# Fitting a minibinder to a helix and its neighboring strands on Ku

How can a small protein grip a surface made largely of hydrophobic side chains and glycines? That was the problem at this site on the Ku domain of the non-homologous end joining protein Ku from Actinosynnema mirum. Valines, leucines and a phenylalanine lay along a helix and the nearby strands and loop, interspersed with glycines and a few polar or charged residues.

The target sequence: TVGLVSFPVRLTPVRQERGVRLHQVHRVDGGRVRHRRVCELCGEELEAADLARGHDSGAGVVLVEDEELAGLRALPSRAVEVVQFSPAGQVDPVLLGRAYYLEPEEPGTGSYSVLREVLERGGLVGIARVPLRGREVVAVVRPRGGVLVLQVLVWAEEVREPDFVV

The 64-residue starting binder: SNKKEEIKELIKELKEIGEHSEFKDIVRQLAKAFEELMKTADEEELEKIIDALKSVIEIIKENQ

Modelled complex:
Amino acid sequence: TVGLVSFPVRLTPVRQERGVRLHQVHRVDGGRVRHRRVCELCGEELEAADLARGHDSGAGVVLVEDEELAGLRALPSRAVEVVQFSPAGQVDPVLLGRAYYLEPEEPGTGSYSVLREVLERGGLVGIARVPLRGREVVAVVRPRGGVLVLQVLVWAEEVREPDFVV
Amino acid sequence: SNKKEEIKELIKELKEIGEHSEFKDIVRQLAKAFEELMKTADEEELEKIIDALKSVIEIIKENQ
């Protein structure tokens, strides 16, 4: 169907990444692999506090501090196209993947506010299409805490089937 | 049911107040969506649709 509501938003991940981390270990004893960091200019071995992120601007390296990167974690502006409404209870939670807060853009974001009220008061969710990471994904838009949250739907083939019989 | 008739009245009001506003496009789409939703909605869902329509109408009136 043609989209019902389309509006530009910025997406900010809801969850900080604190999941299970895997790292290289020595197979024999589980010891972690250590790397030494050395500055190519001065030769000093560096600690984490000595590091910054640099961008080569063509005229020199521009340093970007971690605080600036944290403020830039929001994804670039993109259009979210709500194509359908559905009662909130009809979405299978197993299908819900990564979530993002939707920040409205432009003054007069009345459509955002209207949509939020429709979903909240109506007990509805929006089914939306949104470009993410170079592809279009299907997602659910729902109200939470006074803002809209977009949560990507996983495809059925991405849901692991049980490999046991009850 | 009386709730479906109330929804139809609210949709009519929504269309009238939204026709000459910045909300024209979203109002048209919402009216269409609610007309479809109420065909299969149960009584609890119909009441929620009524609440949503009343709230949106207030938002549009406040922004005129």
């Amino acid at each position: 169907t043609v989209g019902l509501v389309s509006f530009p938003v910025r997406l900010t991940p809801v969850r900080q990444e604190r999941g299970v981390r895997l790292h290289q270990v020595h197979r024999v004893d589980g010891g972690r692999v250590r790397h030494r960091r050395v500055c190519e200019l001065c030769g000093e071995e560096l600690e984490a506090a000595d590091l910054a992120r640099g961008h080569d601007s063509g005229a020199g390296v521009v340093l970007v501090e971690d605080e600036e990167l944290a403020g830039l974690r929001a994804l670039p502006s993109r259009a979210v196209e709500v194509v359908q409404f559905s009662p909130a209870g009809q979405v299978d939670p197993v299908l819900l993947g990564r979530a993002y807060y939707l920040e409205p853009e432009e003054p007069g974001t009345g459509s955002y506010s209207v949509l939020r009220e429709v979903l909240e008061r109506g007990g509805l969710v929006g089914i939306a299409r949104v470009p993410l990471r170079g592809r279009e994904v299907v997602a659910v838009v729902r109200p939470r805490g006074g803002v809209l949250v977009l949560q990507v739907l996983v495809w059925a083939e991405e849901v692991r089937e049980p490999d046991f019989v009850v | 049911s009386n709730k479906k008739e109330e929804i139809k009245e609210l949709i009519k009001e929504l269309k009238e107040i939204g026709e000459h506003s910045e909300f024209k496009d979203i109002v048209r789409q919402l009216a269409k969506a609610f007309e479809e939703l109420m065909k299969t909605a149960d009584e609890e869902e119909l009441e929620k649709i009524i609440d949503a329509l009343k709230s949106v109408i207030e938002i549009i009136k406040e922004n005129q």

All structures and outcomes here were predicted computationally, and none was verified by experiment.

At the start, binder F23, in a loop, rested on target G110 and V114. Binder helix 2 spanned the target's strands and helix through I26, Q29, L30, A33, F34 and L37, while helix 3 ran alongside target V114, E117, R121 and G122. Each round mutated the current lead, meaning the best binder so far, and was judged against it.

## The footprint of helices 2 and 3

Round 1 combined I26V, F34M and K48D, and predicted binding stayed about the same. The binder shifted on the target. Its shorter V26 kept target V5 but exchanged S111 and V114 for L4, F85 and V118. Binder position 34 moved from target V118 to G122, and D48 lost the lysine's contact with that glycine. Gains and losses may have offset each other, and the starting design remained the current lead.

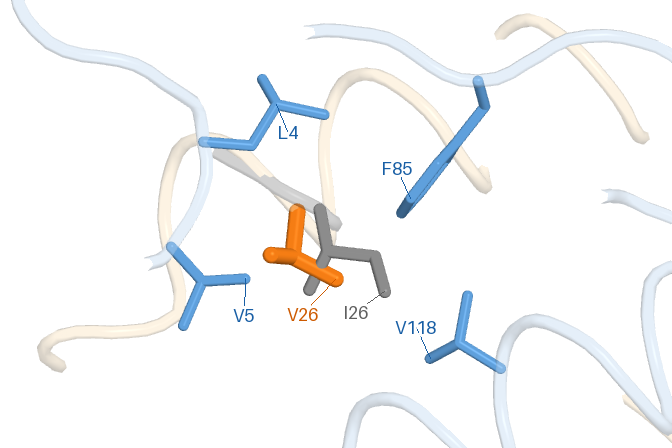
I26V beside target L4, V5, F85 and V118, with the old binder laid onto the new pose, the old side chain in gray, the new one in orange and target residues in blue. In every panel, a dashed line is a polar contact in that particular model; the text counts only contacts that most of the models share.

Round 2, L37V with S55E, gave a poorer predicted binder. Binder L37 had touched target L124, and binder S55 had hydrogen bonded to target E117 while lying against R121. The mutant could not be placed reliably, so its contacts were unknown. A glutamate might have repelled target E117, or the valine might have fallen short of L124. Neither mutation was kept.

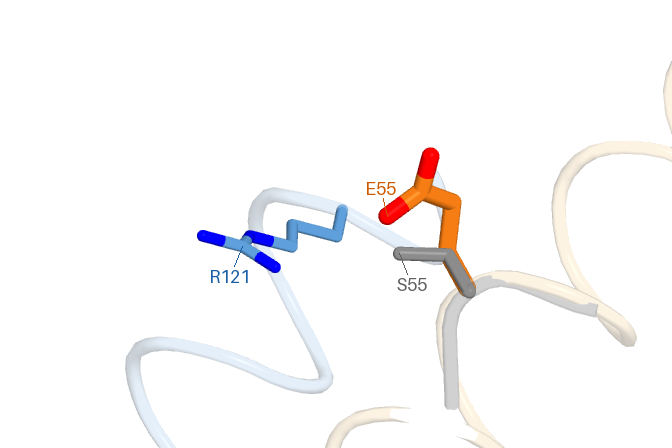
S55E near target R121, with the old binder overlaid on the new pose.

In round 3, I26S and S55H were predicted to diminish binding and were dropped. Binder I26 had nestled among target V5, S111 and V114, a mostly nonpolar patch that a small, polar serine would probably cover poorly. The histidine may also have disrupted the hydrogen bond to target E117. No dependable bound arrangement emerged to distinguish these explanations.

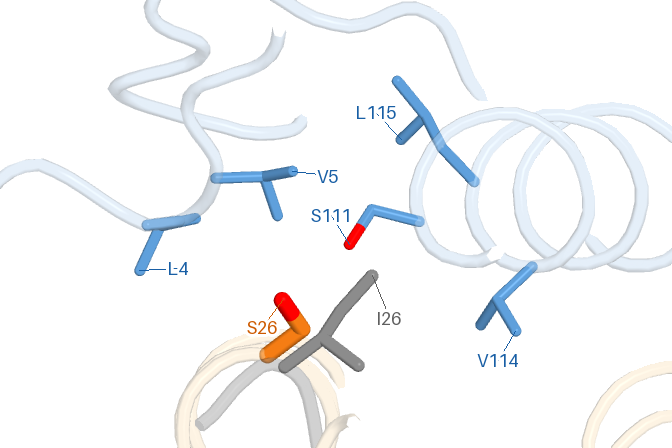
I26S with target L4, V5, S111, V114 and L115.

Round 4 tested K48T alone, and the mutant was less likely to bind, by the model. The binder's lysine had touched only target G122, yet with threonine the whole docking became uncertain. That small contact hardly explained the result, although a beta-branched residue could have made helix 3 less stable. The lysine stayed.

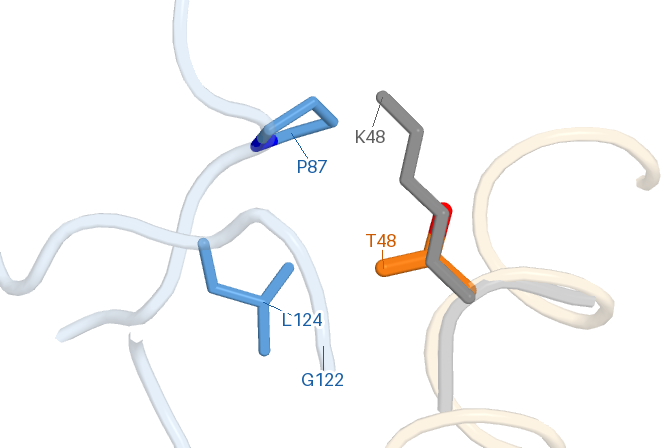
K48T with target P87, G122 and L124, the old binder superimposed on the new pose.

Round 5 paired F23N with I26H and was predicted to destabilize the complex. Both original binder residues had leaned on target V114, with F23 also covering target G110 and I26 reaching target V5 and S111. The mutant had no well-defined placement. Making both side chains polar plausibly removed much of the hydrophobic burial at this end, and the pair was discarded.

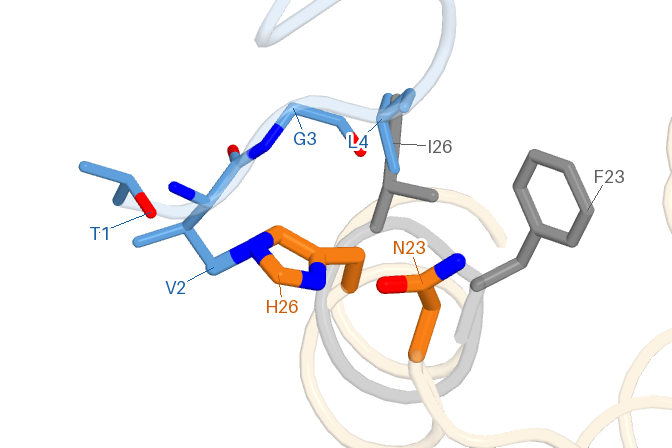
I26H and F23N with target T1, V2, G3 and L4, the old binder laid onto the new pose.

With K48D and I57A in round 6, the design was expected to be a weaker binder, and the start remained the current lead. Again the mutant's position was unresolved. Binder K48 had met target G122, whereas I57 had made no consistent contact with the target. Since K48D had been tolerated in round 1, alongside other mutations, the alanine may have loosened the binder's own packing.

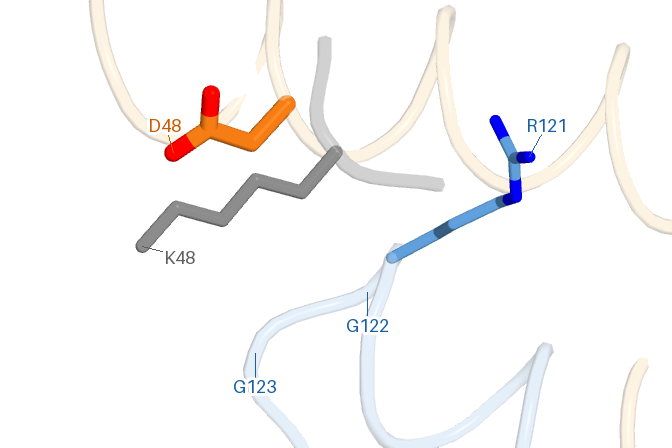
K48D near target R121, G122 and G123.

## The middle of helix 2

Round 7 introduced L30A and F34Y, producing a far better predicted binder that became the current lead. Binder F34 had simply rested on target V118. The tyrosine lay against target G122 and hydrogen bonded to the backbone of V118 and G122. Carbonyls near the end of a helix often lack partners, so a hydroxyl on a rigid ring was a plausible match.

Meanwhile, binder A30 kept target V118 but gave up F85, perhaps making room for the helix to settle. Binder F23 gained target S111, D25 gained target L4, and Q29 exchanged a hydrogen bond to the backbone of target V5 for one to V83. Binder K48 and V56 let go of target G122 and V114, respectively. Neither mutation was tested alone, so the credit belonged to the pair.

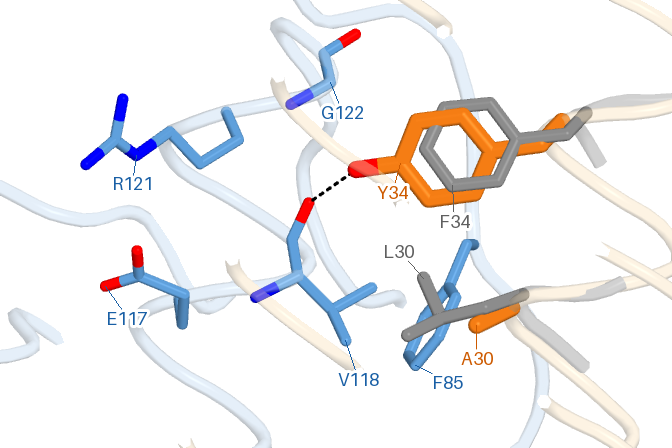
F34Y and L30A with target F85, E117, V118, R121 and G122, the old binder overlaid on the new pose.

## Around the loop and the start of helix 2

Round 8 made the single mutation F23H, which was predicted to diminish binding and was not retained. Histidine touched the same target residues, G110, S111 and V114, and even added a hydrogen bond to S111. Elsewhere, binder Q29 gained target G3 but lost its bond to the V83 backbone, while binder D25 and A33 parted from target L4 and L124. The new hydrogen bond apparently did not repay those losses or the cost of burying a more polar ring.

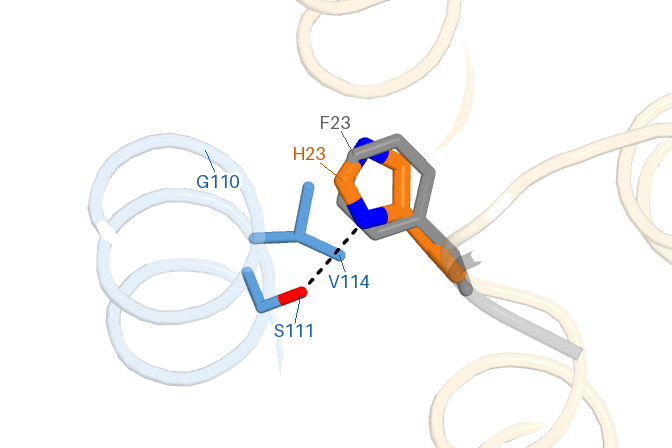
F23H against target G110, S111 and V114.

D25Y and I60A, in round 9, left the predicted stability of the complex essentially unchanged. Binder D25 had touched target G3, L4 and V5, but the larger tyrosine met only L4. Binder A60 merely grazed target V114, where isoleucine had packed. Binder F23 lost target G110 and S111, and I26 lost target V114, but new hydrogen bonds from binder E22 to the backbone of target G110 and S111 may have compensated. The current lead stood.

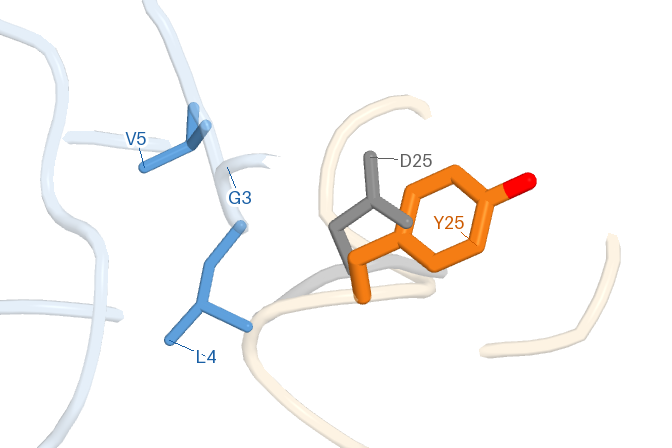
D25Y beside target G3, L4 and V5.

Round 10 brought E22H and I26W, and the result was expected to be a weaker binder. Binder E22 had brushed target P107 and S111, whereas H22 found no lasting partner. The tryptophan kept target V5, V114 and L115, lost S111, added L4, F85 and V118, and hydrogen bonded to the L4 backbone. However, the binder moved, gaining target Q84, S86 and P87 while its F23 left target G110 and S111 and its D25 left target L4. The bulky ring may have made its contacts at its neighbors' expense. Both mutations were set aside.

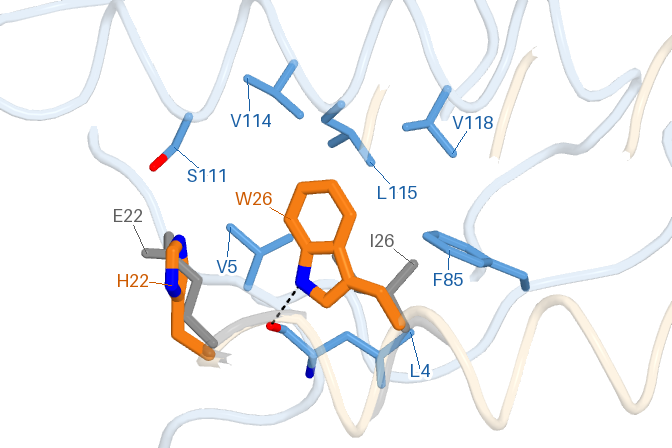
I26W and E22H with target L4, V5, F85, S111, V114, L115 and V118, the old binder superimposed on the new pose.

In round 11, F23K, A30M and K32I made the design far less likely to bind, by the model, and none was kept. Binder F23 had covered target G110, S111 and V114, A30 had met target V118, and K32 had touched target V2. No trustworthy complex emerged. A charge at position 23 or renewed bulk at 30 could have been responsible, but the three effects could not be separated.

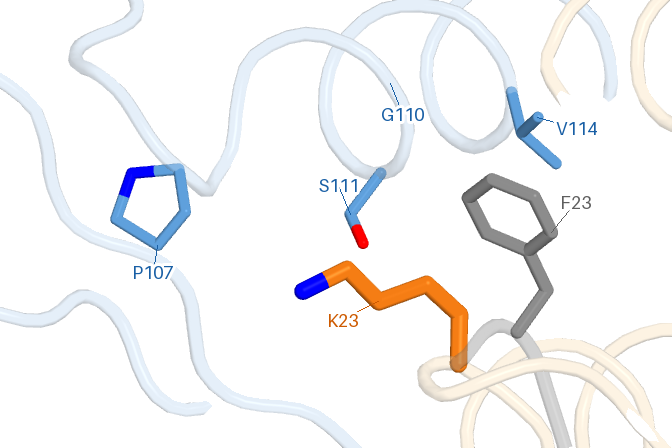
F23K with target P107, G110, S111 and V114.

## Helix 3 and the strand side of the site

Round 12 tested A52Q, which was predicted to stabilize the complex and was carried into the current lead. The binder's alanine had touched target R121, and the longer glutamine lay against G122 instead. Helix 2 adjusted too: binder I26 gained target F85 and V118 while losing S111, and binder A30 switched from target V118 to F85. Binder F23 lost target G110. Glutamine showed no hydrogen bond to the target, so the benefit probably came from its reach and the accompanying repacking.

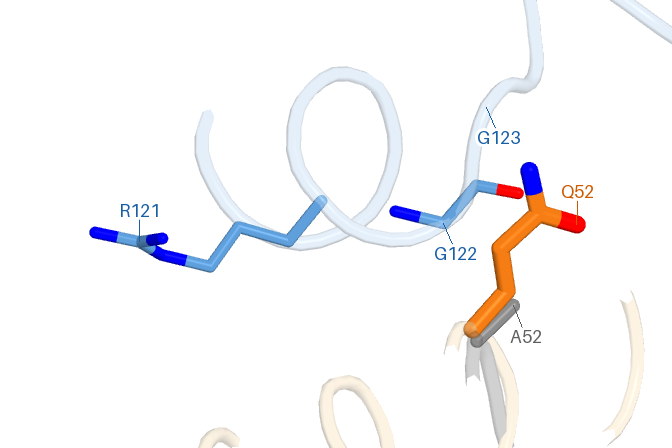
A52Q near target R121, G122 and G123, with the old binder laid onto the new pose.

Round 13 combined D25F, I59R and I60W and yielded a much poorer predicted binder, which was rejected. Binder D25 had contacted target G3 and L4, I59 had lain across target E117, V118 and R121, and I60 had skimmed target V114 and V118. The mutant's placement was too uncertain to read. Arginine might have repelled target R121, and the two new aromatic rings might have crowded the interface.

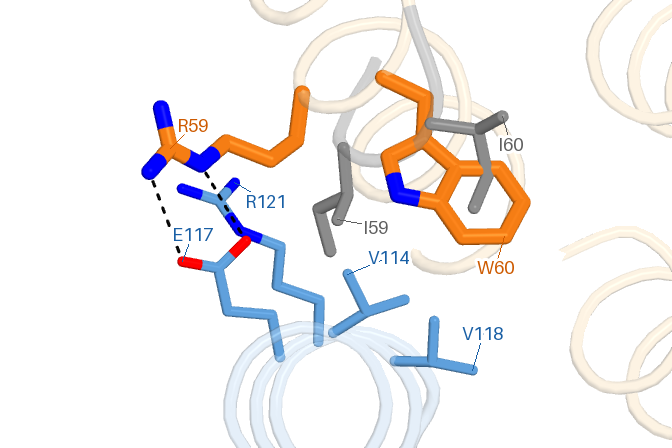
I59R and I60W with target V114, E117, V118 and R121.

Round 14 brought together F23H, Q29L and Q52R, which were predicted to boost binding slightly and were all kept. Binder Q29 had by then been hydrogen bonding to the backbone of target G3 and touching F85. Leucine gave up that bond but covered target G3, V82, V83 and F85, a patch that seemed suited to a nonpolar side chain. Binder R52 kept target G122 and extended to G123, while H23 touched target V114 just as phenylalanine had. Because F23H alone had been unfavorable in round 8, its companions may have carried it, though the surrounding design had also changed.

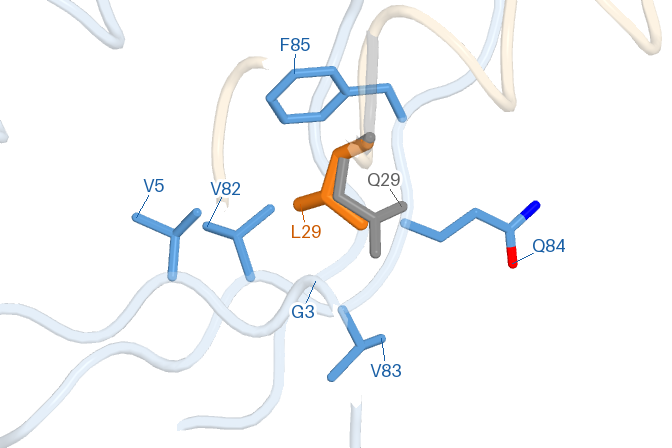
Q29L against target G3, V5, V82, V83, Q84 and F85.

## The interface as a whole

The best design came from round 14. It carried F23H, Q29L, L30A, F34Y and A52R relative to the start, and was a far better predicted binder with a confidently modelled interface.

Its sequence: SNKKEEIKELIKELKEIGEHSEHKDIVRLAAKAYEELMKTADEEELEKIIDRLKSVIEIIKENQ

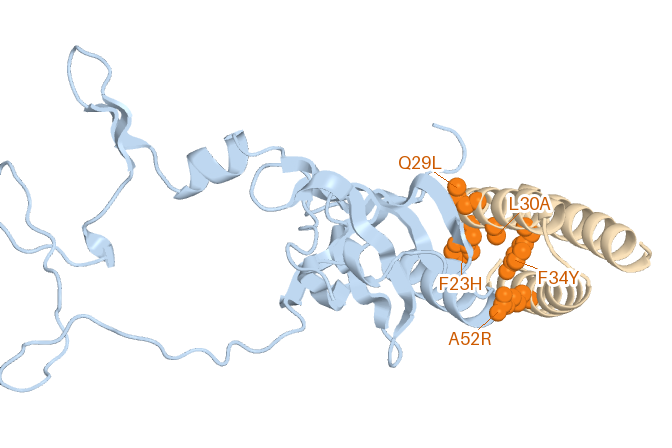
The whole final complex, with the target in pale blue, the binder in pale orange and the side chains that differ from the start as orange spheres.

The predictions favored a hydrophobic face of modest-sized side chains on binder helix 2. Binder I26 sat among target V5, F85, V114, L115 and V118, binder L29, A30 and A33 gathered around target F85, and binder L37 met target P87. The largest gain came from pairing a small residue at binder position 30 with a tyrosine at 34, which hydrogen bonded to the backbone at the end of the target helix. On helix 3, the model preferred a long polar side chain at position 52, reaching target G122. Binder V56 and I59 covered target V118, and binder E58 formed a salt bridge with target R121.

The clearest things to avoid were binder K48T and, by itself, F23H. Designs also fared worse in the predictions with polar or very large residues at binder position 26, asparagine or lysine at 23, glutamate or histidine at 55, or arginine and tryptophan at 59 and 60, although each of those came with other mutations. Overall, the model favored compact nonpolar side chains over the target's hydrophobic center and longer polar ones at the glycine-rich end of its helix.